The target is a protein annotated as a glutathione S-transferase, possibly a single domain of it.

Target sequence: MSIIFHITRCEQWENAKLEGVYRGDTLDSEGFVHCSTSKQIVKVANTLFRSQKGLVLLSIETGRVQSEIRYEGAEGSELYPHIYGPLNINAVVKVIDFEPAKNGMFVPPKGIRQSRHKPPCSGRGH

Starting antibody Fv: VH: QVQLVQSGAEVKKPGASVKVSCKASGYTFTDRNLHWVRQAPGQGLEWMGYIIPHVGITKYHQNFKDRVTMTRDTSISTAYMELSRLRSDDTAVYYCARVKNPKFGGIVIAYWGQGTTVTVSS VL: DIVMSQSPSSLSASVGDRVTITCKSSQSVLSEQSNVYVLAWYQQKPGKSPKLLIYWADSRASGVPDRFSGSGSGTDFTLTISSLQPEDFATYYCQQSSSTYTFGQGTKLEIK

Predicted starting complex, target first:
Amino acid sequence: MSIIFHITRCEQWENAKLEGVYRGDTLDSEGFVHCSTSKQIVKVANTLFRSQKGLVLLSIETGRVQSEIRYEGAEGSELYPHIYGPLNINAVVKVIDFEPAKNGMFVPPKGIRQSRHKPPCSGRGH
Amino acid sequence: QVQLVQSGAEVKKPGASVKVSCKASGYTFTDRNLHWVRQAPGQGLEWMGYIIPHVGITKYHQNFKDRVTMTRDTSISTAYMELSRLRSDDTAVYYCARVKNPKFGGIVIAYWGQGTTVTVSS
Amino acid sequence: DIVMSQSPSSLSASVGDRVTITCKSSQSVLSEQSNVYVLAWYQQKPGKSPKLLIYWADSRASGVPDRFSGSGSGTDFTLTISSLQPEDFATYYCQQSSSTYTFGQGTKLEIK
Repeated sequence: MSIIFHITRCEQWENAKLEGVYRGDTLDSEGFVHCSTSKQIVKVANTLFRSQKGLVLLSIETGRVQSEIRYEGAEGSELYPHIYGPLNINAVVKVIDFEPAKNGMFVPPKGIRQSRHKPPCSGRGH
Repeated sequence: QVQLVQSGAEVKKPGASVKVSCKASGYTFTDRNLHWVRQAPGQGLEWMGYIIPHVGITKYHQNFKDRVTMTRDTSISTAYMELSRLRSDDTAVYYCARVKNPKFGGIVIAYWGQGTTVTVSS
Repeated sequence: DIVMSQSPSSLSASVGDRVTITCKSSQSVLSEQSNVYVLAWYQQKPGKSPKLLIYWADSRASGVPDRFSGSGSGTDFTLTISSLQPEDFATYYCQQSSSTYTFGQGTKLEIK
């Protein structure tokens, strides 16, 4: 029973909460949702999302995920968790705003902290 | 190292079916999606669909969904594409193809089989 | 489906020429999950399988000479060959994979 992570845009997460599942944009094109372990997440953020704002970090409890999870990579390469199907949102146990520092780089979230009185995606209006 | 070796050329009559095989080597067969793409003589490339080998899930282009079936046999690292109710305009070279490592997303088709010529004539 | 439109359909050029081929998509091909344009360029010679040249709009595939470069963003993309060699006479295809998979109609590059 472990935690894996997924980076997505606030808008995508808000839509997923309304629909009851999170699909991301890769489920149709690739067949799975890309995830990271705690050791991988900052490297992924700095490689793919550098300087981007409006992101959230989803903490996903693997034991609650209904779709199959595979750890995959090329032979000899680092393995990454992939969710082969829609992500049921009740597997997401924590969501935090995930913002870069002033230099555009992401740092490890300290203890995966979230304010009890500040919901993620604050400042987004209807 | 990654190799996709396809079955030989086929000649078919209209109304028949064809099943093309694609044997993979040089990687773990179940780790990557396989795609099928065809090319009619003198024409461009047309995507037909993909299969996810470890679960058998498929996605077909709308133009083929009523006639195409994509399968695999993981014990022999082989994917199959079957096209039914053949017409003369199904005459084409059929390619299987594997994606490049999707480690950070943004997949791309990178490794292609040698192609299988299917001729449909009366 | 996202429609991929290539220009020109064919062109003639001489060895040493600089060649530019364009590709326009009917909508954005940005993957927001990976923050890359999922746009590729392929080379195909007669009787041969396609060969990947460029992926993610501007990343050169392994073993591809540096005279090949890709550029663009949004819906407008370009493949450039900076100094044509005899082996570069082929048909070139762009291809997107942001939601489904579609290819441009191809650009035939012929020796002048």

The site centres on an acidic stretch from Asp25 to Glu30, flanked by a helix bearing Leu48 and a region that includes Arg70, Glu72 and Tyr84. Binder residues are marked HC (heavy chain) or LC (light chain) and numbered sequentially along each chain; unmarked residues belong to the target. All structures and binding changes are computed, not measured in the laboratory. Each variant is made from, and compared with, the parent sequence, the best design so far.

## Variant 1: LC 32 and 33

LC glutamate 32 to serine accompanies LC glutamine 33 to glutamate. Both original backbones hydrogen-bond to Asp25, and the glutamine also contacts His6, Ile7 and Thr26. When these substitutions enter the binder, predicted affinity holds, and the parent sequence stays. The serine bonds to Gln12 and Asp25, while the new glutamate bonds to Tyr22 and Thr26 in place of His6 and Ile7, apparently an even trade.

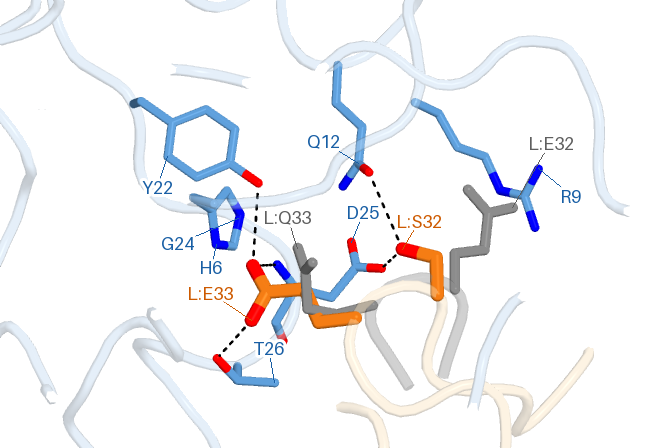
LC glutamate 32 to serine and glutamine 33 to glutamate, with old side chains gray, new ones orange, and target residues such as His6 and Asp25 blue. Throughout, dashed lines are the polar contacts of just the one model drawn; some don't hold up in repeat predictions, and the text doesn't count them.

## Variant 2: LC 35

LC asparagine 35 to leucine replaces an amide that hydrogen-bonds to Gln52 and the Leu48 backbone. This variant is predicted to lose affinity. No reliable pose emerges, but leucine's side chain cannot make either bond, which may explain the loss.

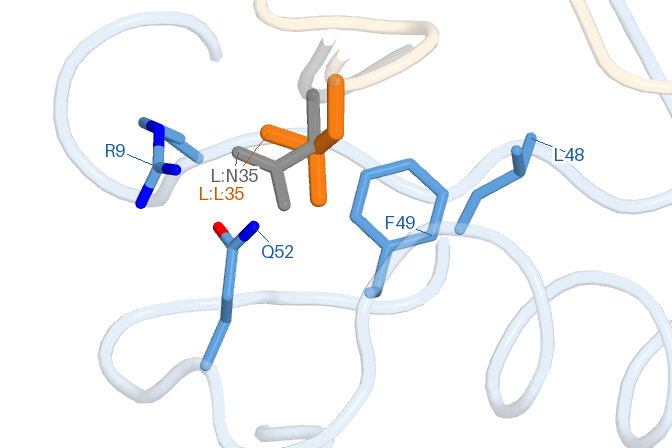
LC asparagine 35 to leucine, beside Leu48, Phe49 and Gln52.

## Variant 3: HC 31

HC aspartate 31 to glutamate lengthens a side chain that forms a salt bridge with Arg70. For this substitution, modelled binding is lower. The binder's placement is uncertain; since charge is conserved, the added length may be the difficulty.

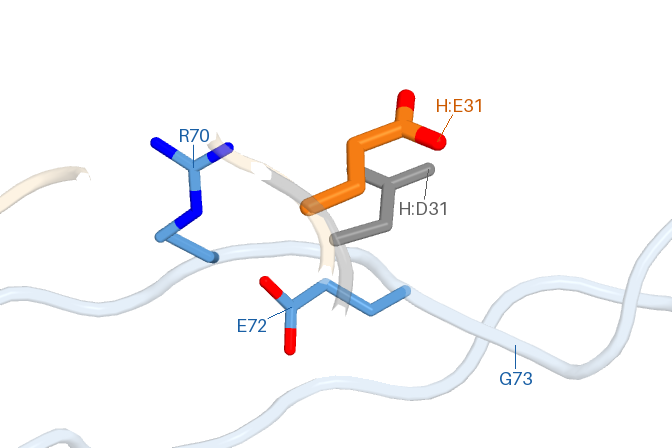
HC aspartate 31 to glutamate, near Arg70, Glu72 and Gly73.

## Variant 4: HC 104

HC phenylalanine 104 to glutamate replaces a ring resting against Val44, Thr47, Leu48 and Tyr80. If the binder takes on this substitution, its engagement is expected to be impaired. The complex cannot be modelled confidently, but burying a charge in this largely nonpolar patch is probably costly.

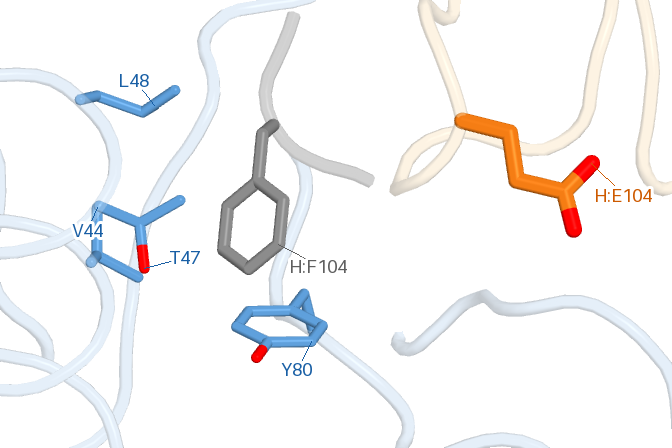
HC phenylalanine 104 to glutamate, overlaid on the parent pose with Val44, Thr47, Leu48 and Tyr80.

## Variant 5: HC 55

HC valine 55 to leucine extends a residue that only grazes Glu68. Against the parent sequence, the variant is predicted to bind far tighter, and it is carried forward. Leucine reaches Tyr84, and covering that ring plausibly supplies the gain. Elsewhere, HC Phe104 adds contact with Lys43, while HC Gly106 loses its bond to Glu30.

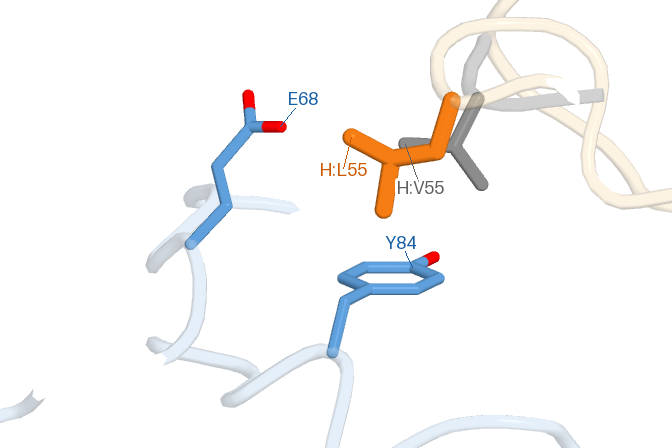
HC valine 55 to leucine, with Glu68 and Tyr84.

## Variant 6: HC 52 and 101

HC isoleucine 52 to arginine is paired with HC asparagine 101 to glutamine. The isoleucine lies against Gly31 and Tyr84; the asparagine skims Gly73 and Ala74. When both are introduced, predicted affinity falls sharply. Arginine still touches Tyr84, but HC His54 and HC Leu55 no longer do, and the glutamine makes little contact. Disturbed packing around Tyr84 is a likely cause, though neither substitution is tested alone.

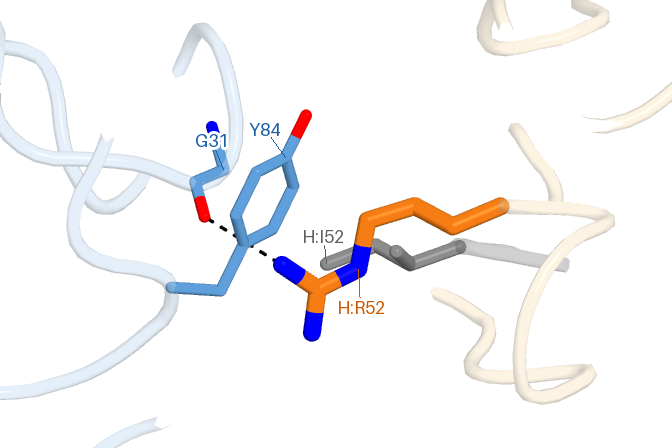
HC isoleucine 52 to arginine, with Gly31 and Tyr84.

## Variant 7: LC 33

LC glutamine 33 to isoleucine alters a residue that now sits against Thr26 and His34, its backbone bonded to Asp25. The variant is expected to lose much of its affinity. It has no dependable pose. Since glutamate is tolerated here in variant 1, the position may prefer a flexible, polar side chain to a branched, nonpolar one.

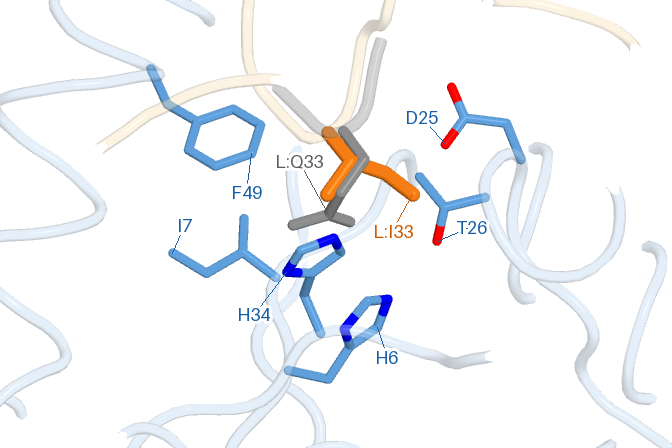
LC glutamine 33 to isoleucine, overlaid on the parent pose with Asp25, Thr26 and His34.

## Variant 8: HC 55 and LC 35

HC leucine 55 to histidine comes with LC asparagine 35 to isoleucine. The leucine covers Tyr84, and the asparagine bonds to the Leu48 backbone. For this pair, computed binding is much lower. Without a trustworthy structure the loss cannot be apportioned, although the LC substitution echoes variant 2.

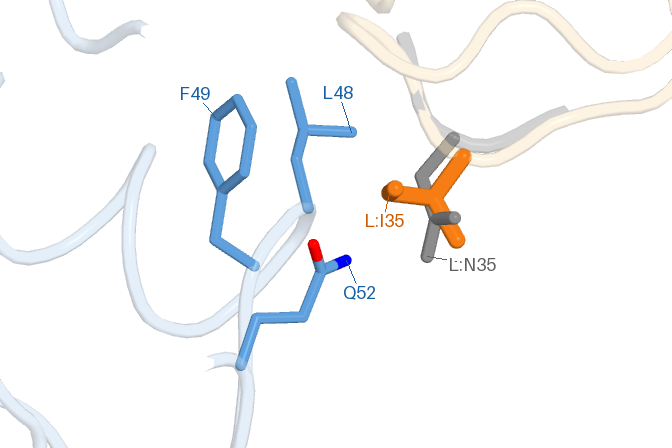
LC asparagine 35 to isoleucine, overlaid on the parent pose with Leu48, Phe49 and Gln52.

## Variant 9: HC 104

HC phenylalanine 104 to threonine shrinks the side chain spanning Lys43, Val44, Thr47, Leu48 and Tyr80. If the binder adopts it, engagement is predicted to suffer. Threonine keeps only the Tyr80 contact. Together with variant 4, this suggests that the patch needs a large hydrophobic partner.

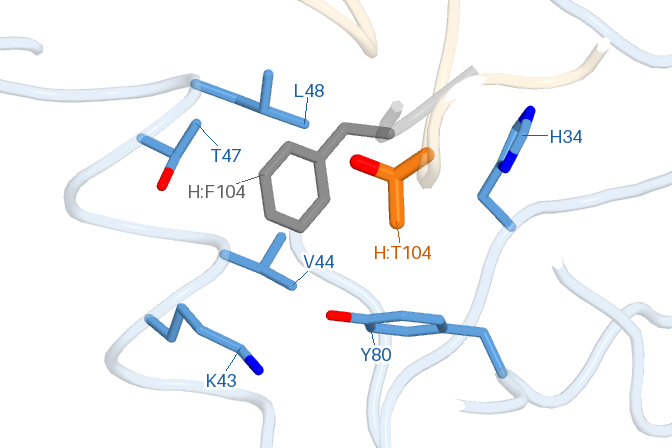
HC phenylalanine 104 to threonine, among Lys43, Val44, Thr47, Leu48 and Tyr80.

## Variant 10: HC 50 and LC 31

HC tyrosine 50 to glutamine joins LC serine 31 to lysine. The tyrosine hydrogen-bonds to the backbones of Asp28 and Gly31, while the serine brushes Asp25 and Thr26. Compared with the parent sequence, the variant is modelled as binding far more weakly. Its contacts are unresolved. Glutamine may fall short of the tyrosine's partners, or lysine may crowd the interface.

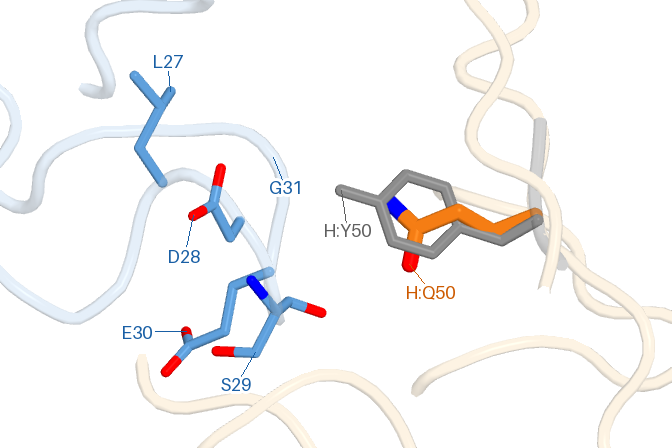
HC tyrosine 50 to glutamine, beside the stretch from Leu27 to Gly31.

## Variant 11: LC 31 and 34

LC serine 31 to aspartate is combined with LC serine 34 to asparagine. The first serine lightly touches Asp25 and Thr26, the second Glu30 and Leu48. When both substitutions go in, predicted affinity drops steeply. No convincing pose results. Repulsion between the new aspartate and Asp25 is plausible, but the asparagine may also contribute.

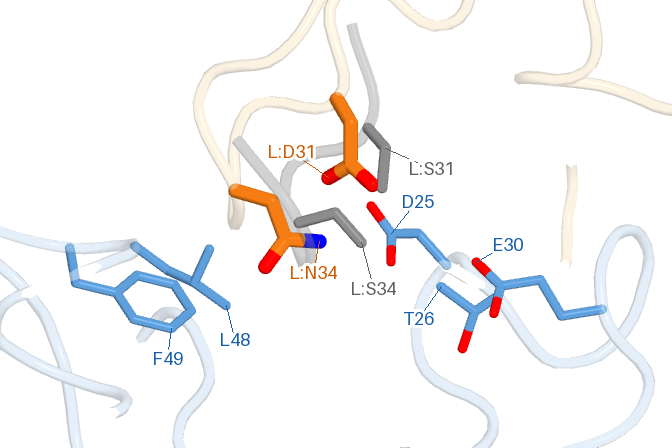
LC serine 31 to aspartate and serine 34 to asparagine, overlaid on the parent pose with Asp25, Thr26, Glu30 and Leu48.

## Variant 12: LC 34

LC serine 34 to leucine enlarges the residue that scarcely reaches Glu30 and Leu48. This variant is predicted to gain affinity and becomes the parent sequence. Leucine settles against Thr26 and His34, probably filling space that serine leaves open. That packing seems to outweigh the loss of a hydrogen bond from HC His54 to Arg70 and a salt bridge from HC Lys59 to Asp28.

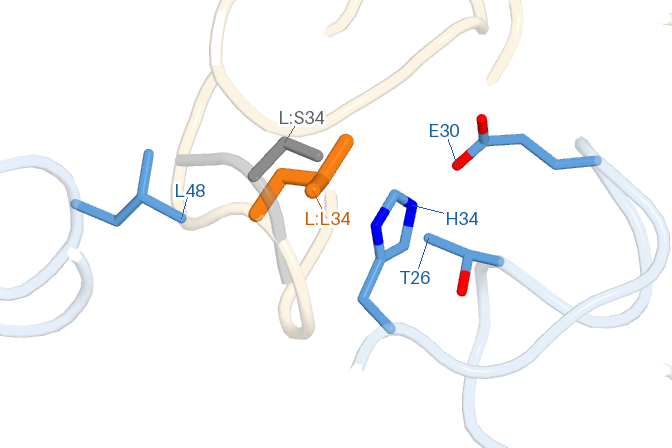
LC serine 34 to leucine, with Thr26, Glu30, His34 and Leu48.

## Variant 13: HC 106 and LC 97

HC glycine 106 to glutamate accompanies LC serine 97 to alanine. The original residues make marginal contact with Glu30 and Ser29, respectively. For this pair, predicted binding is lower. Alanine remains peripheral, and glutamate finds no stable partner. The contacts leave the loss unexplained, though an acid near Glu30 may be unwelcome.

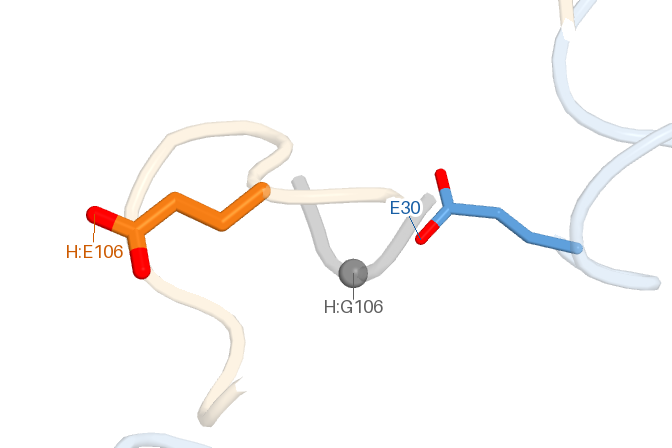
HC glycine 106 to glutamate, near Glu30.

## Variant 14: LC 98 and 99

LC serine 98 to histidine is made with LC serine 99 to glycine. Both serines graze Ser29; the first also approaches Asp25, the second Asp28. If the binder takes on both, engagement is expected to be enhanced, so they are carried forward. Histidine leans on Asp25, and glycine forms a backbone-to-backbone hydrogen bond with Ser29. Either could account for the gain.

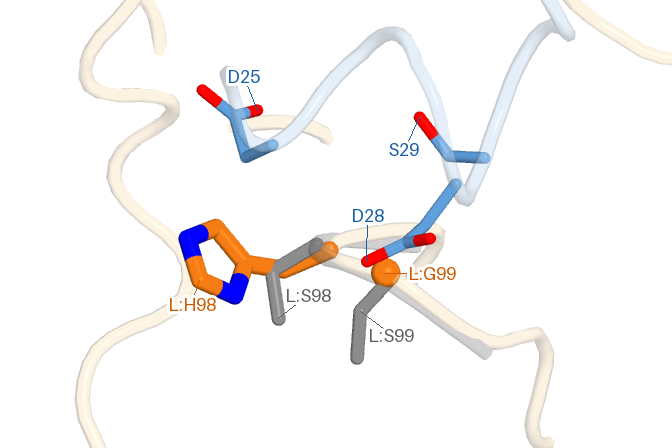
LC serine 98 to histidine and serine 99 to glycine, with Asp25, Asp28 and Ser29.

## Variant 15: HC 101 and LC 99

HC asparagine 101 to arginine is paired with LC glycine 99 to arginine. The asparagine now rests on Gly73, and the glycine bonds to Ser29. Against the parent sequence, the variant is predicted to bind tighter, and it takes its place. HC Arg101 forms a salt bridge with Glu72 and a hydrogen bond with Tyr84. LC Arg99 keeps the Ser29 bond, lies against Asp25 and forms a salt bridge with Asp28. Charge complementarity probably helps, though the two contributions are not separated.

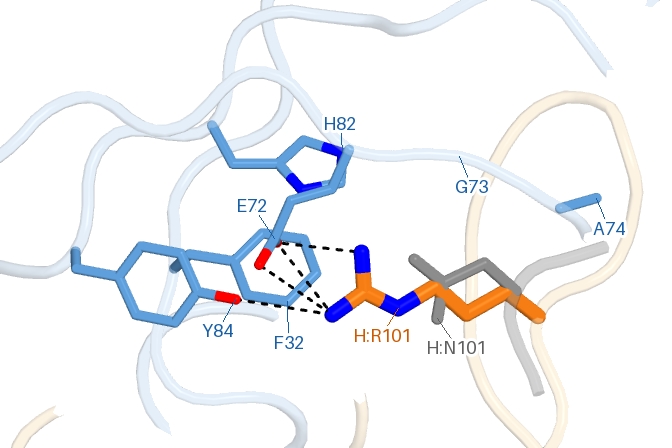
HC asparagine 101 to arginine, with Glu72, Gly73 and Tyr84.

## Variant 16: LC 99

LC arginine 99 to serine restores the starting residue at the position engaging Asp25, Asp28 and Ser29. When serine returns, predicted affinity falls greatly, so arginine stays. Serine holds no lasting contact, and HC Lys59 also loses its salt bridge with Asp28. Arginine and glycine both make the Ser29 backbone bond, so losing it may matter alongside losing the charge.

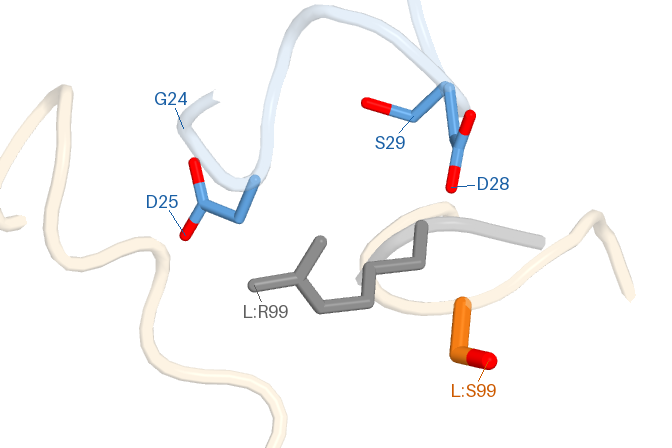
LC arginine 99 to serine, with Asp25, Asp28 and Ser29.

## The final design

Variant 15 is the best overall and is predicted to bind far better than the start, with a confidently modelled interface. It carries HC Leu55, HC Arg101, LC Leu34, LC His98 and LC Arg99.

Final sequence: VH: QVQLVQSGAEVKKPGASVKVSCKASGYTFTDRNLHWVRQAPGQGLEWMGYIIPHLGITKYHQNFKDRVTMTRDTSISTAYMELSRLRSDDTAVYYCARVKRPKFGGIVIAYWGQGTTVTVSS VL: DIVMSQSPSSLSASVGDRVTITCKSSQSVLSEQLNVYVLAWYQQKPGKSPKLLIYWADSRASGVPDRFSGSGSGTDFTLTISSLQPEDFATYYCQQSHRTYTFGQGTKLEIK

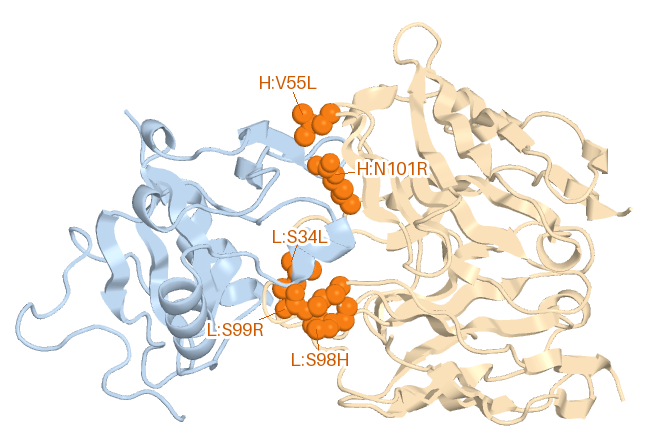
The final complex, with the target pale blue, the binder pale orange and side chains that differ from the start as orange spheres.

The predictions favor hydrophobic packing in three places: HC Phe104 on the Leu48 helix, HC Ile52 and HC Leu55 around Tyr84, and LC Leu34 against Thr26 and His34. They favor arginine at LC 99, facing Asp28, and probably at HC 101, facing Glu72. Hydrogen-bonding side chains complete the interface, notably HC Tyr50, LC Gln33 and LC Asn35.

They disfavor small or acidic residues at HC 104, aliphatic residues at LC 33 and LC 35, a longer acid at HC 31, and serine at LC 99. Paired substitutions also argue, less firmly, against arginine at HC 52 and acids at LC 31 or HC 106, where they face the target's own negative charges.